# Shaping a nanobody against a TfoX C-terminal domain

A tyrosine sits on a helix near the end of the target chain, offering both an aromatic ring and hydrogen-bonding groups. The target is a TfoX C-terminal domain-containing protein from Oceanospirillaceae, possibly just one domain of it, and the binder is a nanobody.

Target sequence: MVAISSLKNLGEKSAEQLLTVGIKSAEELRQVGAVEAYVLLKRHYQKGISLNFLYAMEAGLRNIHWQDITIDEKLVLQTQVEALMEIYQNYDKL

Starting nanobody: QVQLVESGGGLVQAEGSLRLSCLVSGDALGVYPAGWYRQAPGKQREFVARIFVLGGTTYADSVRGRFTISKDNSKKTLYLQMGSLQPEDTAVYYCRLGSTGDYWGQGTQVTVSS

In silico complex, binder last:
């Protein structure tokens, strides 16, 4: 299958990190999506996962350079991340 | 306090189909990644399929194209549709929620006869 490191903006370190959260290929990253992948990474690593990784994954899935993601698109992605983080956190208290 | 109850296992002939269900207590299915694992006699438990909170899916290579994971949050049920079954798929199948504390069901036996 297609390696994550073959996507634009992503390398071997990105692929290794995504493997730790159960995402082993570019096809799987596309199925999960950049937003949920980022949330999984943030929850797993606690620190060291920046928003640039979110943008790199999104751009890689779109086959564009990460610098071509617009400010408005970044805000949408961040909002989706915040909503999904809240979902994951609300049930940690069950 | 999260409870998982599998059902739908049984005896099926090779090339047959079977659907497993996992009833999940409360609202947990909507907020955790969920998945299926299996354990054949004498082997370690292995990953089969996973569905993430937003609906993305991943599969073990051995089942890709034959099995489909899905969920219905309103029915609080996780599913595994298994097609083109082979004797090598014989195992106890477990559902799992990936969360703080890890939650597992008790398992349901699937036996595929040749």
């Amino acid at each position: 299958m297609v390696a994550i490191s073959s996507l634009k903006n992503l390398g071997e370190k990105s692929a290794e990190q995504l493997l730790t959260v159960g995402i082993k290929s570019a096809e799987e990253l596309r199925q999960v999506g950049a937003v949920e992948a980022y949330v999984l990474l943030k929850r797993h690593y606690q620190k060291g996962i920046s928003l640039n990784f979110l943008y790199a994954m999104e751009a890689g899935l779109r086959n564009i350079h990460w610098q071509d993601i617009t400010i408005d698109e970044k805000l949408v992605l961040q909002t989706q991340v915040e909503a999904l983080m809240e979902i994951y956190q609300n049930y940690d208290k069950l | 306090q999260v409870q998982l109850v599998e059902s739908g296992g049984g005896l099926v002939q090779a090339e047959g189909s079977l659907r497993l269900s996992c009833l999940v207590s409360g609202d947990a299915l909507g907020v955790y990644p969920a998945g299926w694992y299996r354990q054949a006699p004498g082997k370690q438990r292995e990953f089969v399929a996973r569905i993430f909170v937003l609906g993305g899916t991943t599969y073990a290579d051995s089942v890709r194209g034959r099995f489909t994971i899905s969920k219905d949050n309103s029915k609080k049920t996780l599913y595994l549709q298994m097609g083109s079954l082979q004797p090598e798929d014989t195992a106890v199948y477990y559902c799992r929620l990936g969360s703080t504390g890890d939650y597992w069901g008790q398992g349901t036996q699937v036996t595929v006869s040749s």

Residues are numbered sequentially along each chain, not by an antibody scheme. Every structure and effect described here comes from computational prediction, and none has been measured.

That tyrosine is Y91, and the nanobody's CDR1 initially rests on it and on nearby Y88. CDR2 covers target V32, E36, L40 and L84 and reaches E28, while the framework forms salt bridges with target K24 and E28. Mutations are always in the binder, each made on the best design so far.

## 1. G55K

G55 in CDR2 only grazes target E36. With lysine here, predicted binding is essentially unchanged, and the starting design stays. K55 forms no salt bridge with the glutamate, and new hydrogen bonds from binder S99 to target Y91 bring no clear benefit.

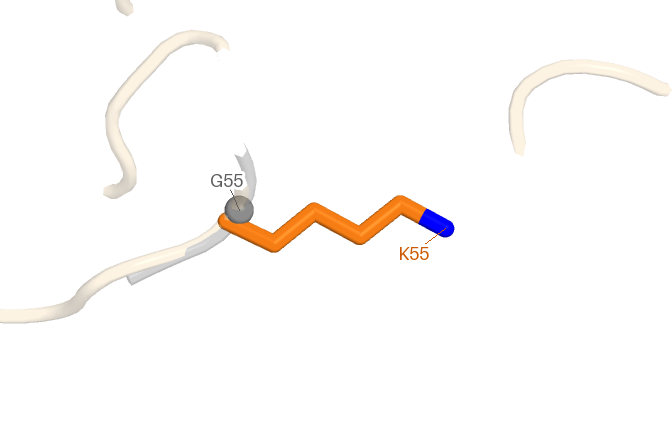
Close-up of G55K, with no target residue near enough to draw; close-ups show old side chains in gray, new ones in orange and target residues in blue. Throughout, dashed lines are the polar contacts of just the one model drawn; only those that persist from model to model count as bonds in the text.

## 2. L54Y

L54 in CDR2 lies against target E36 and L84, and its backbone hydrogen-bonds to E36. Tyrosine brings a large predicted loss and is dropped. The mutant cannot be placed reliably on the target, perhaps because a rigid ring does not fit the leucine's space.

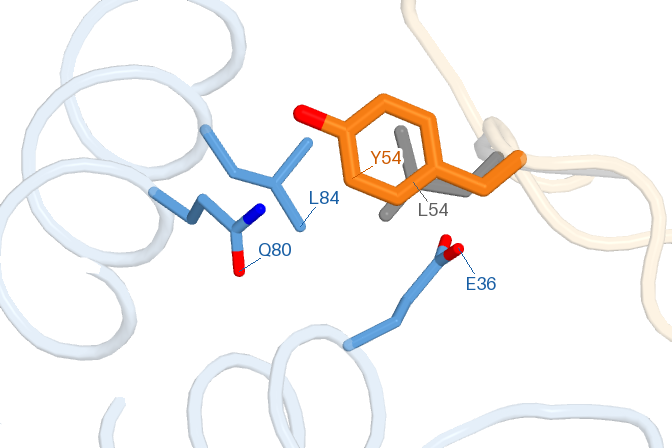
L54Y with target E36, Q80 and L84.

## 3. Y32F and G98D

Y32 in CDR1 packs against target Y91 and hydrogen-bonds to its backbone, while G98 in CDR3 has no consistent contact. The double mutant scores above the starting design and becomes the best design so far. F32 gives up the hydrogen bond but touches both Y91 and L94, and the backbone of D98 now bonds to Y91. A plain ring may suit this greasy surface, though neither mutation can be credited alone.

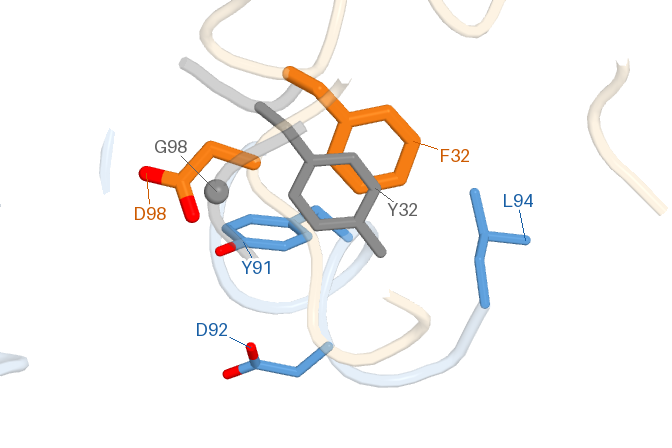
Y32F and G98D with target Y91, D92 and L94.

## 4. Y59A

Y59 in CDR2 brushes target K24 and E28. Alanine leaves predicted binding about level and is not kept. Its backbone bonds to K24, while binder R64 loses both its salt bridge to E28 and its like-charge approach to K24. These shifts may cancel, and the ring appears dispensable.

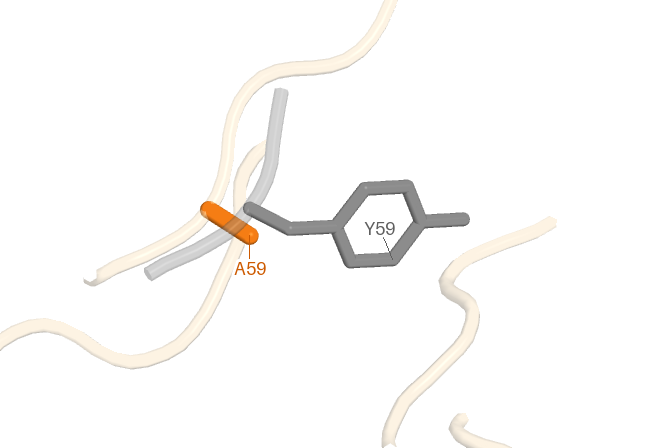
Y59A, with no target residue near enough to draw.

## 5. T100K

T100 in CDR3 makes only faint contact with target Y91, D92 and L94. Lysine gives a predicted gain and is carried forward. K100 merely skims Y91, so direct contacts do not explain the result. Its positive charge might complement acidic D92 nearby, although no salt bridge appears.

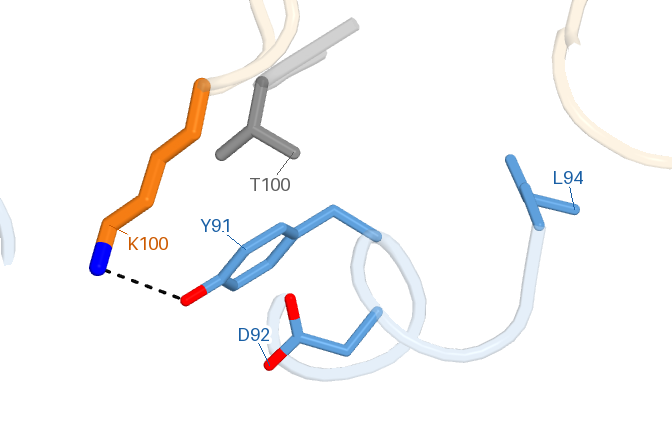
T100K with target Y91, D92 and L94.

## 6. L54I

Binder L54 still packs against target E36 and L84, with its backbone bonded to E36. The isoleucine mutant scores far below the best design so far and is discarded. No dependable binding arrangement is predicted. Isoleucine matches leucine in size but branches closer to the backbone, so shape probably matters as well as hydrophobicity.

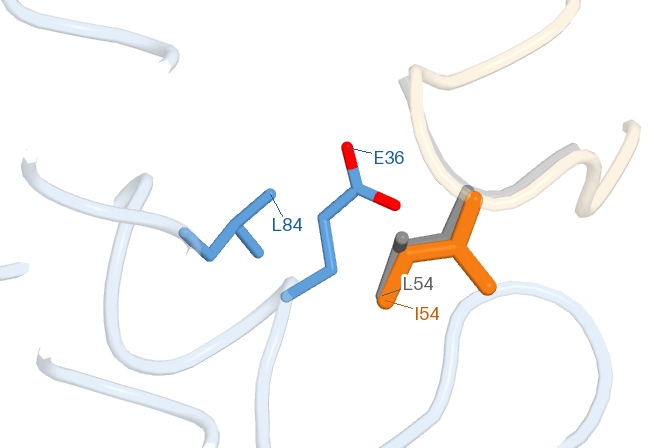
L54I with target E36 and L84.

## 7. L54F

Phenylalanine now replaces the same leucine beside target E36 and L84. Predicted binding is sharply reduced, and leucine stays. Again the complex is too uncertain to read contacts from. Since phenylalanine lacks a hydroxyl, that group alone is unlikely to explain the tyrosine result.

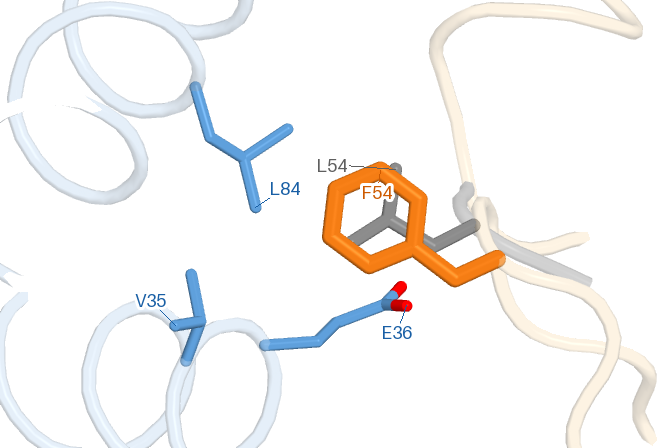
L54F with target V35, E36 and L84.

## 8. R50Y

R50, at the start of CDR2, lightly touches target V21 and G22. Tyrosine causes a steep predicted loss and is set aside. The nanobody has no convincing position on the target, which such light contacts cannot explain. Arginine might support the loop's shape or supply a useful charge.

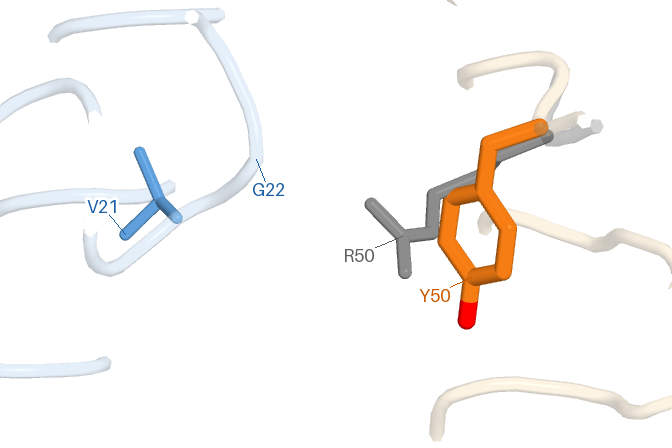
R50Y with target V21 and G22.

## 9. V53K and T58E

In CDR2, V53 packs against target L84 and Y88 and bonds through its backbone to E36, while T58 rests on target E28. This mutant scores far below the best design so far, and neither mutation is kept. Its placement is unreliable. A lysine in a hydrophobic patch and a glutamate beside another glutamate are both plausible costs, but their effects cannot be separated.

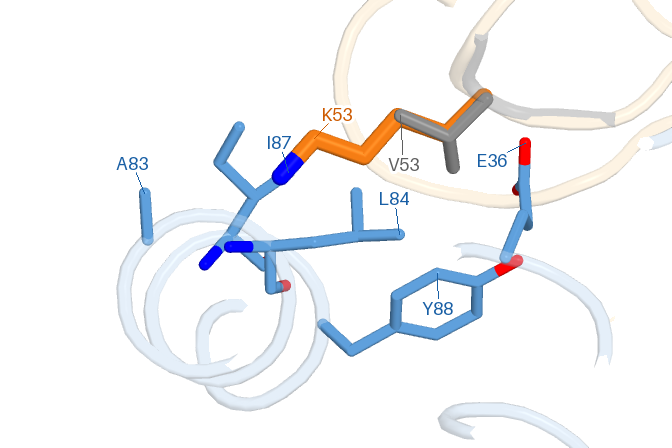
V53K with target E36, A83, L84, I87 and Y88, with the mutant laid onto the earlier design's pose.

## 10. V53F

Here only V53 changes, from its seat against target L84 and Y88. The result is a predicted loss, so valine remains. F53 keeps the E36 backbone bond and L84 contact but loses Y88. Binder L54 leaves L84, F32 trades L94 for Y88, and A28 reaches Y91. The larger side chain seems to shift both loops out of their better fit.

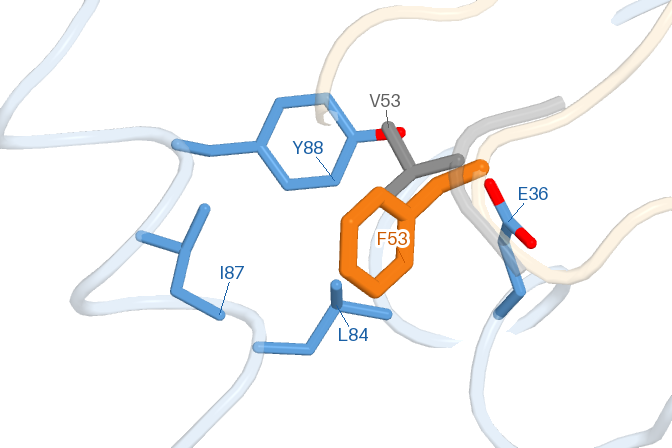
V53F with target E36, L84, I87 and Y88.

## 11. V31D

V31 in CDR1 lies against target I87 in the best design so far. Predicted binding is improved with aspartate, which is retained. D31 still touches I87, and binder S99 gains contact with target L94. Aspartate is no obvious partner for isoleucine, so the benefit may be indirect, through the positioning of the loops.

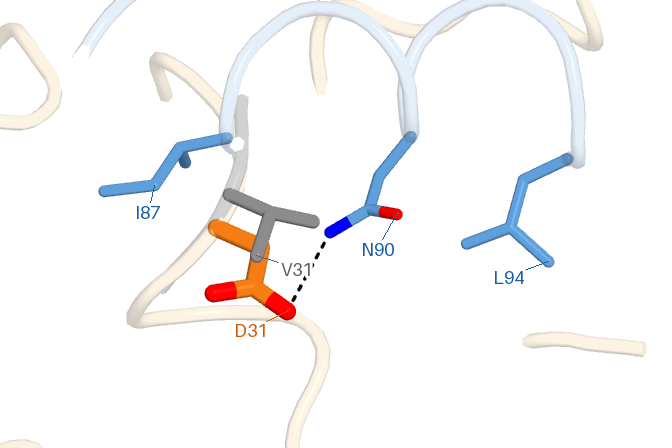
V31D with target I87, N90 and L94.

## 12. T57N

T57 in CDR2 just reaches target Q31. Asparagine makes no appreciable predicted difference and is not adopted. N57 grazes Q31 and V32, and binder R64 picks up target M1. This position is probably too peripheral for a swap between small polar residues to matter.

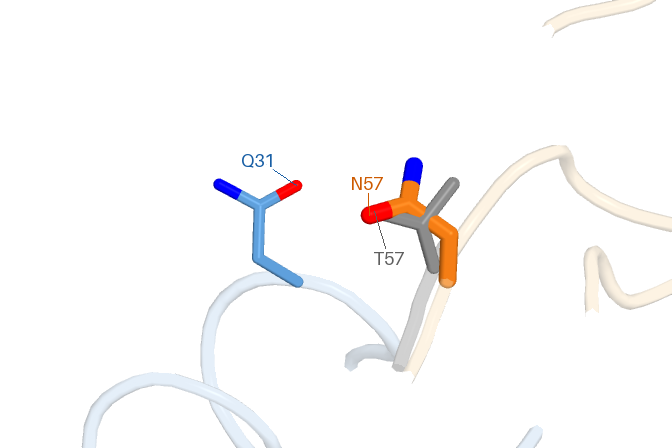
T57N with target Q31.

## 13. L54F and D98S

Binder L54 sits against target E36 and L84, whereas D98 now only brushes target Y91. Changing both produces a large predicted loss, and the pair is dropped. No trustworthy complex emerges. L54F did the same alone in an earlier design, so all we learn about D98S is that it does not rescue it.

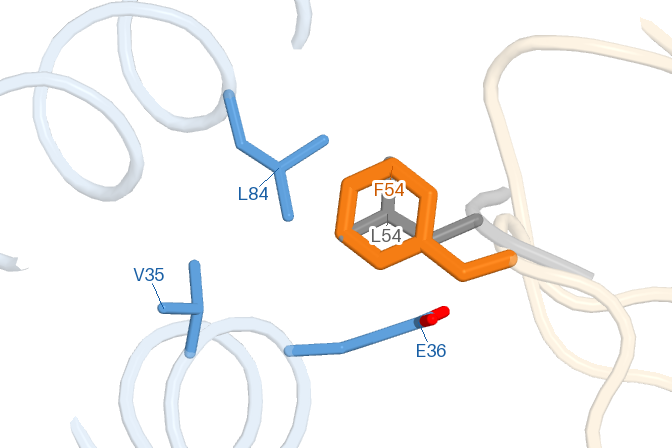
L54F with target V35, E36 and L84.

## 14. K100T

Binder K100 now packs against target Y91 and D92, with a backbone-to-backbone hydrogen bond to Y91. Restoring threonine greatly reduces predicted binding, so lysine stays. T100 hardly meets either residue, binder V2 and S99 lose L94, and F32 loses N90. Lysine appears to help seat the nanobody along the target's tail.

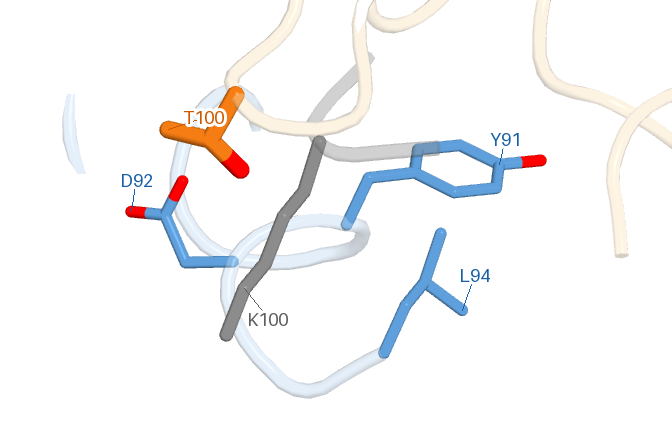
K100T with target Y91, D92 and L94.

## 15. Y59E

At this stage the backbone of binder Y59 hydrogen-bonds to target K24. Glutamate yields a predicted gain, making this the best design so far. The backbone of E59 bonds to both K24 and E28. Because alanine was neutral in an earlier design, removing the ring is probably not enough. Attraction to K24 may help, though no salt bridge is seen.

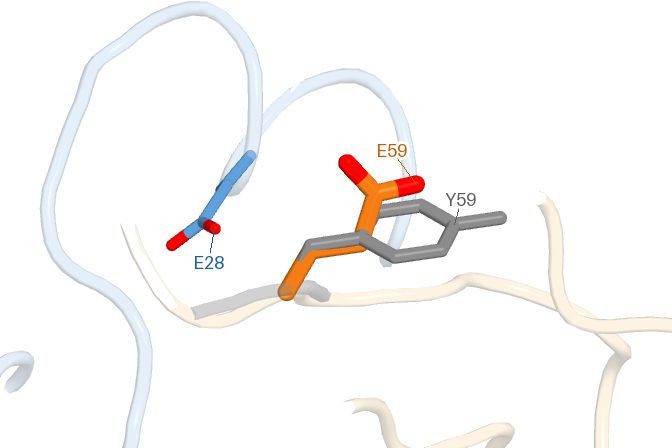
Y59E with target E28.

## 16. K100T

With E59 in place, K100 pairs its backbone with those of target Y91 and L94 and packs against Y91 and D92. The threonine mutant again scores far below the best design so far and is rejected. T100 touches D92 and bonds to its backbone, and binder D98 bonds to Y91. These contacts apparently cannot replace the lost backbone pairing.

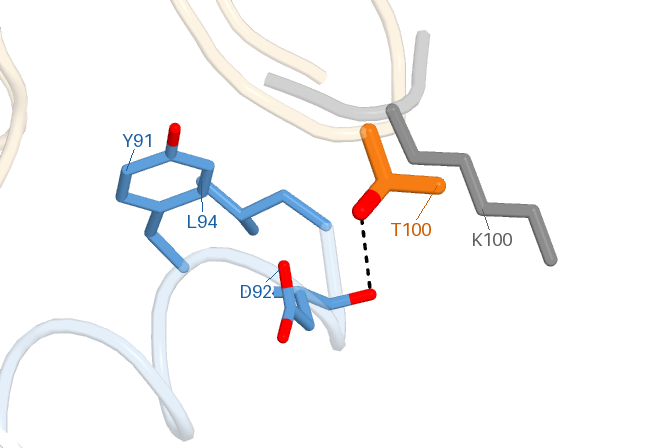
K100T with target Y91, D92 and L94.

## 17. T58I

T58 in CDR2 rests against target E28. Isoleucine reduces predicted binding, and threonine is kept. I58 touches more of the target, adding I23 and V32, but neighboring E59 loses its backbone bonds to K24 and E28, and S99 loses L94. The extra bulk plausibly displaces contacts worth more than those it adds.

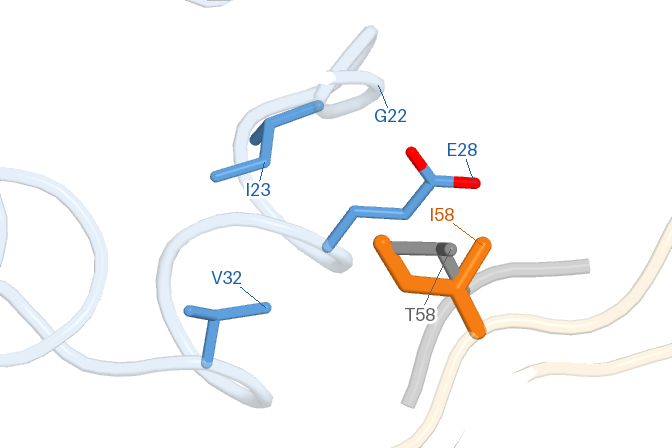
T58I with target G22, I23, E28 and V32.

## The resulting design

The overall best is mutant 15, carrying V31D, Y32F, Y59E, G98D and T100K. It scores far above the starting design, with a confidently predicted interface.

Final nanobody: QVQLVESGGGLVQAEGSLRLSCLVSGDALGDFPAGWYRQAPGKQREFVARIFVLGGTTEADSVRGRFTISKDNSKKTLYLQMGSLQPEDTAVYYCRLDSKGDYWGQGTQVTVSS

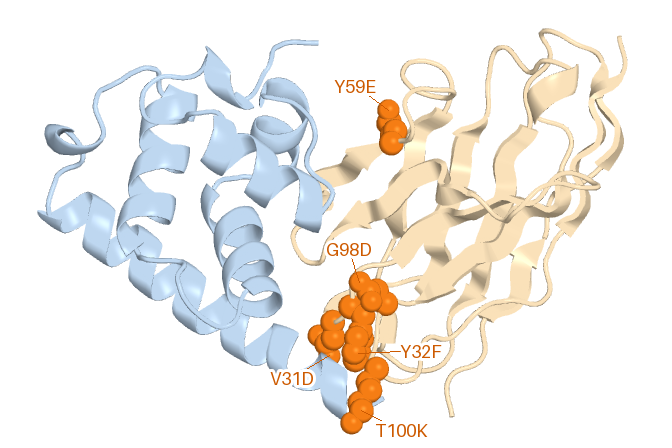
The whole final complex, with the target in pale blue, the binder in pale orange and side chains that differ from the start as orange spheres.

## What this target wants from a binder

The predictions favor a closely fitted hydrophobic CDR2. Binder F52 covers target V32, E36 and L40, while V53 and L54 pack against L84 and bond through their backbones to E36. Position 53 prefers compact valine to phenylalanine, and position 54 prefers leucine to every alternative tried.

Along the target's final helix and tail, the favored arrangement has binder D31 against I87, P33 against Y88 and aromatic F32 against N90, Y91 and L94, with F32 tested only together with D98. Lysine is strongly preferred to threonine at 100, where it and G101 pair backbones with the target. Binder V2, S99 and Y103 also gather around L94.

Near target K24 and E28, the predictions favor small T58, acidic E59 and retention of R50. They argue against rings at 50, 53 or 54, isoleucine at 54 or 58, and the combination of K53 with E58. The substitutions tried at 55 and 57 offer no predicted advantage.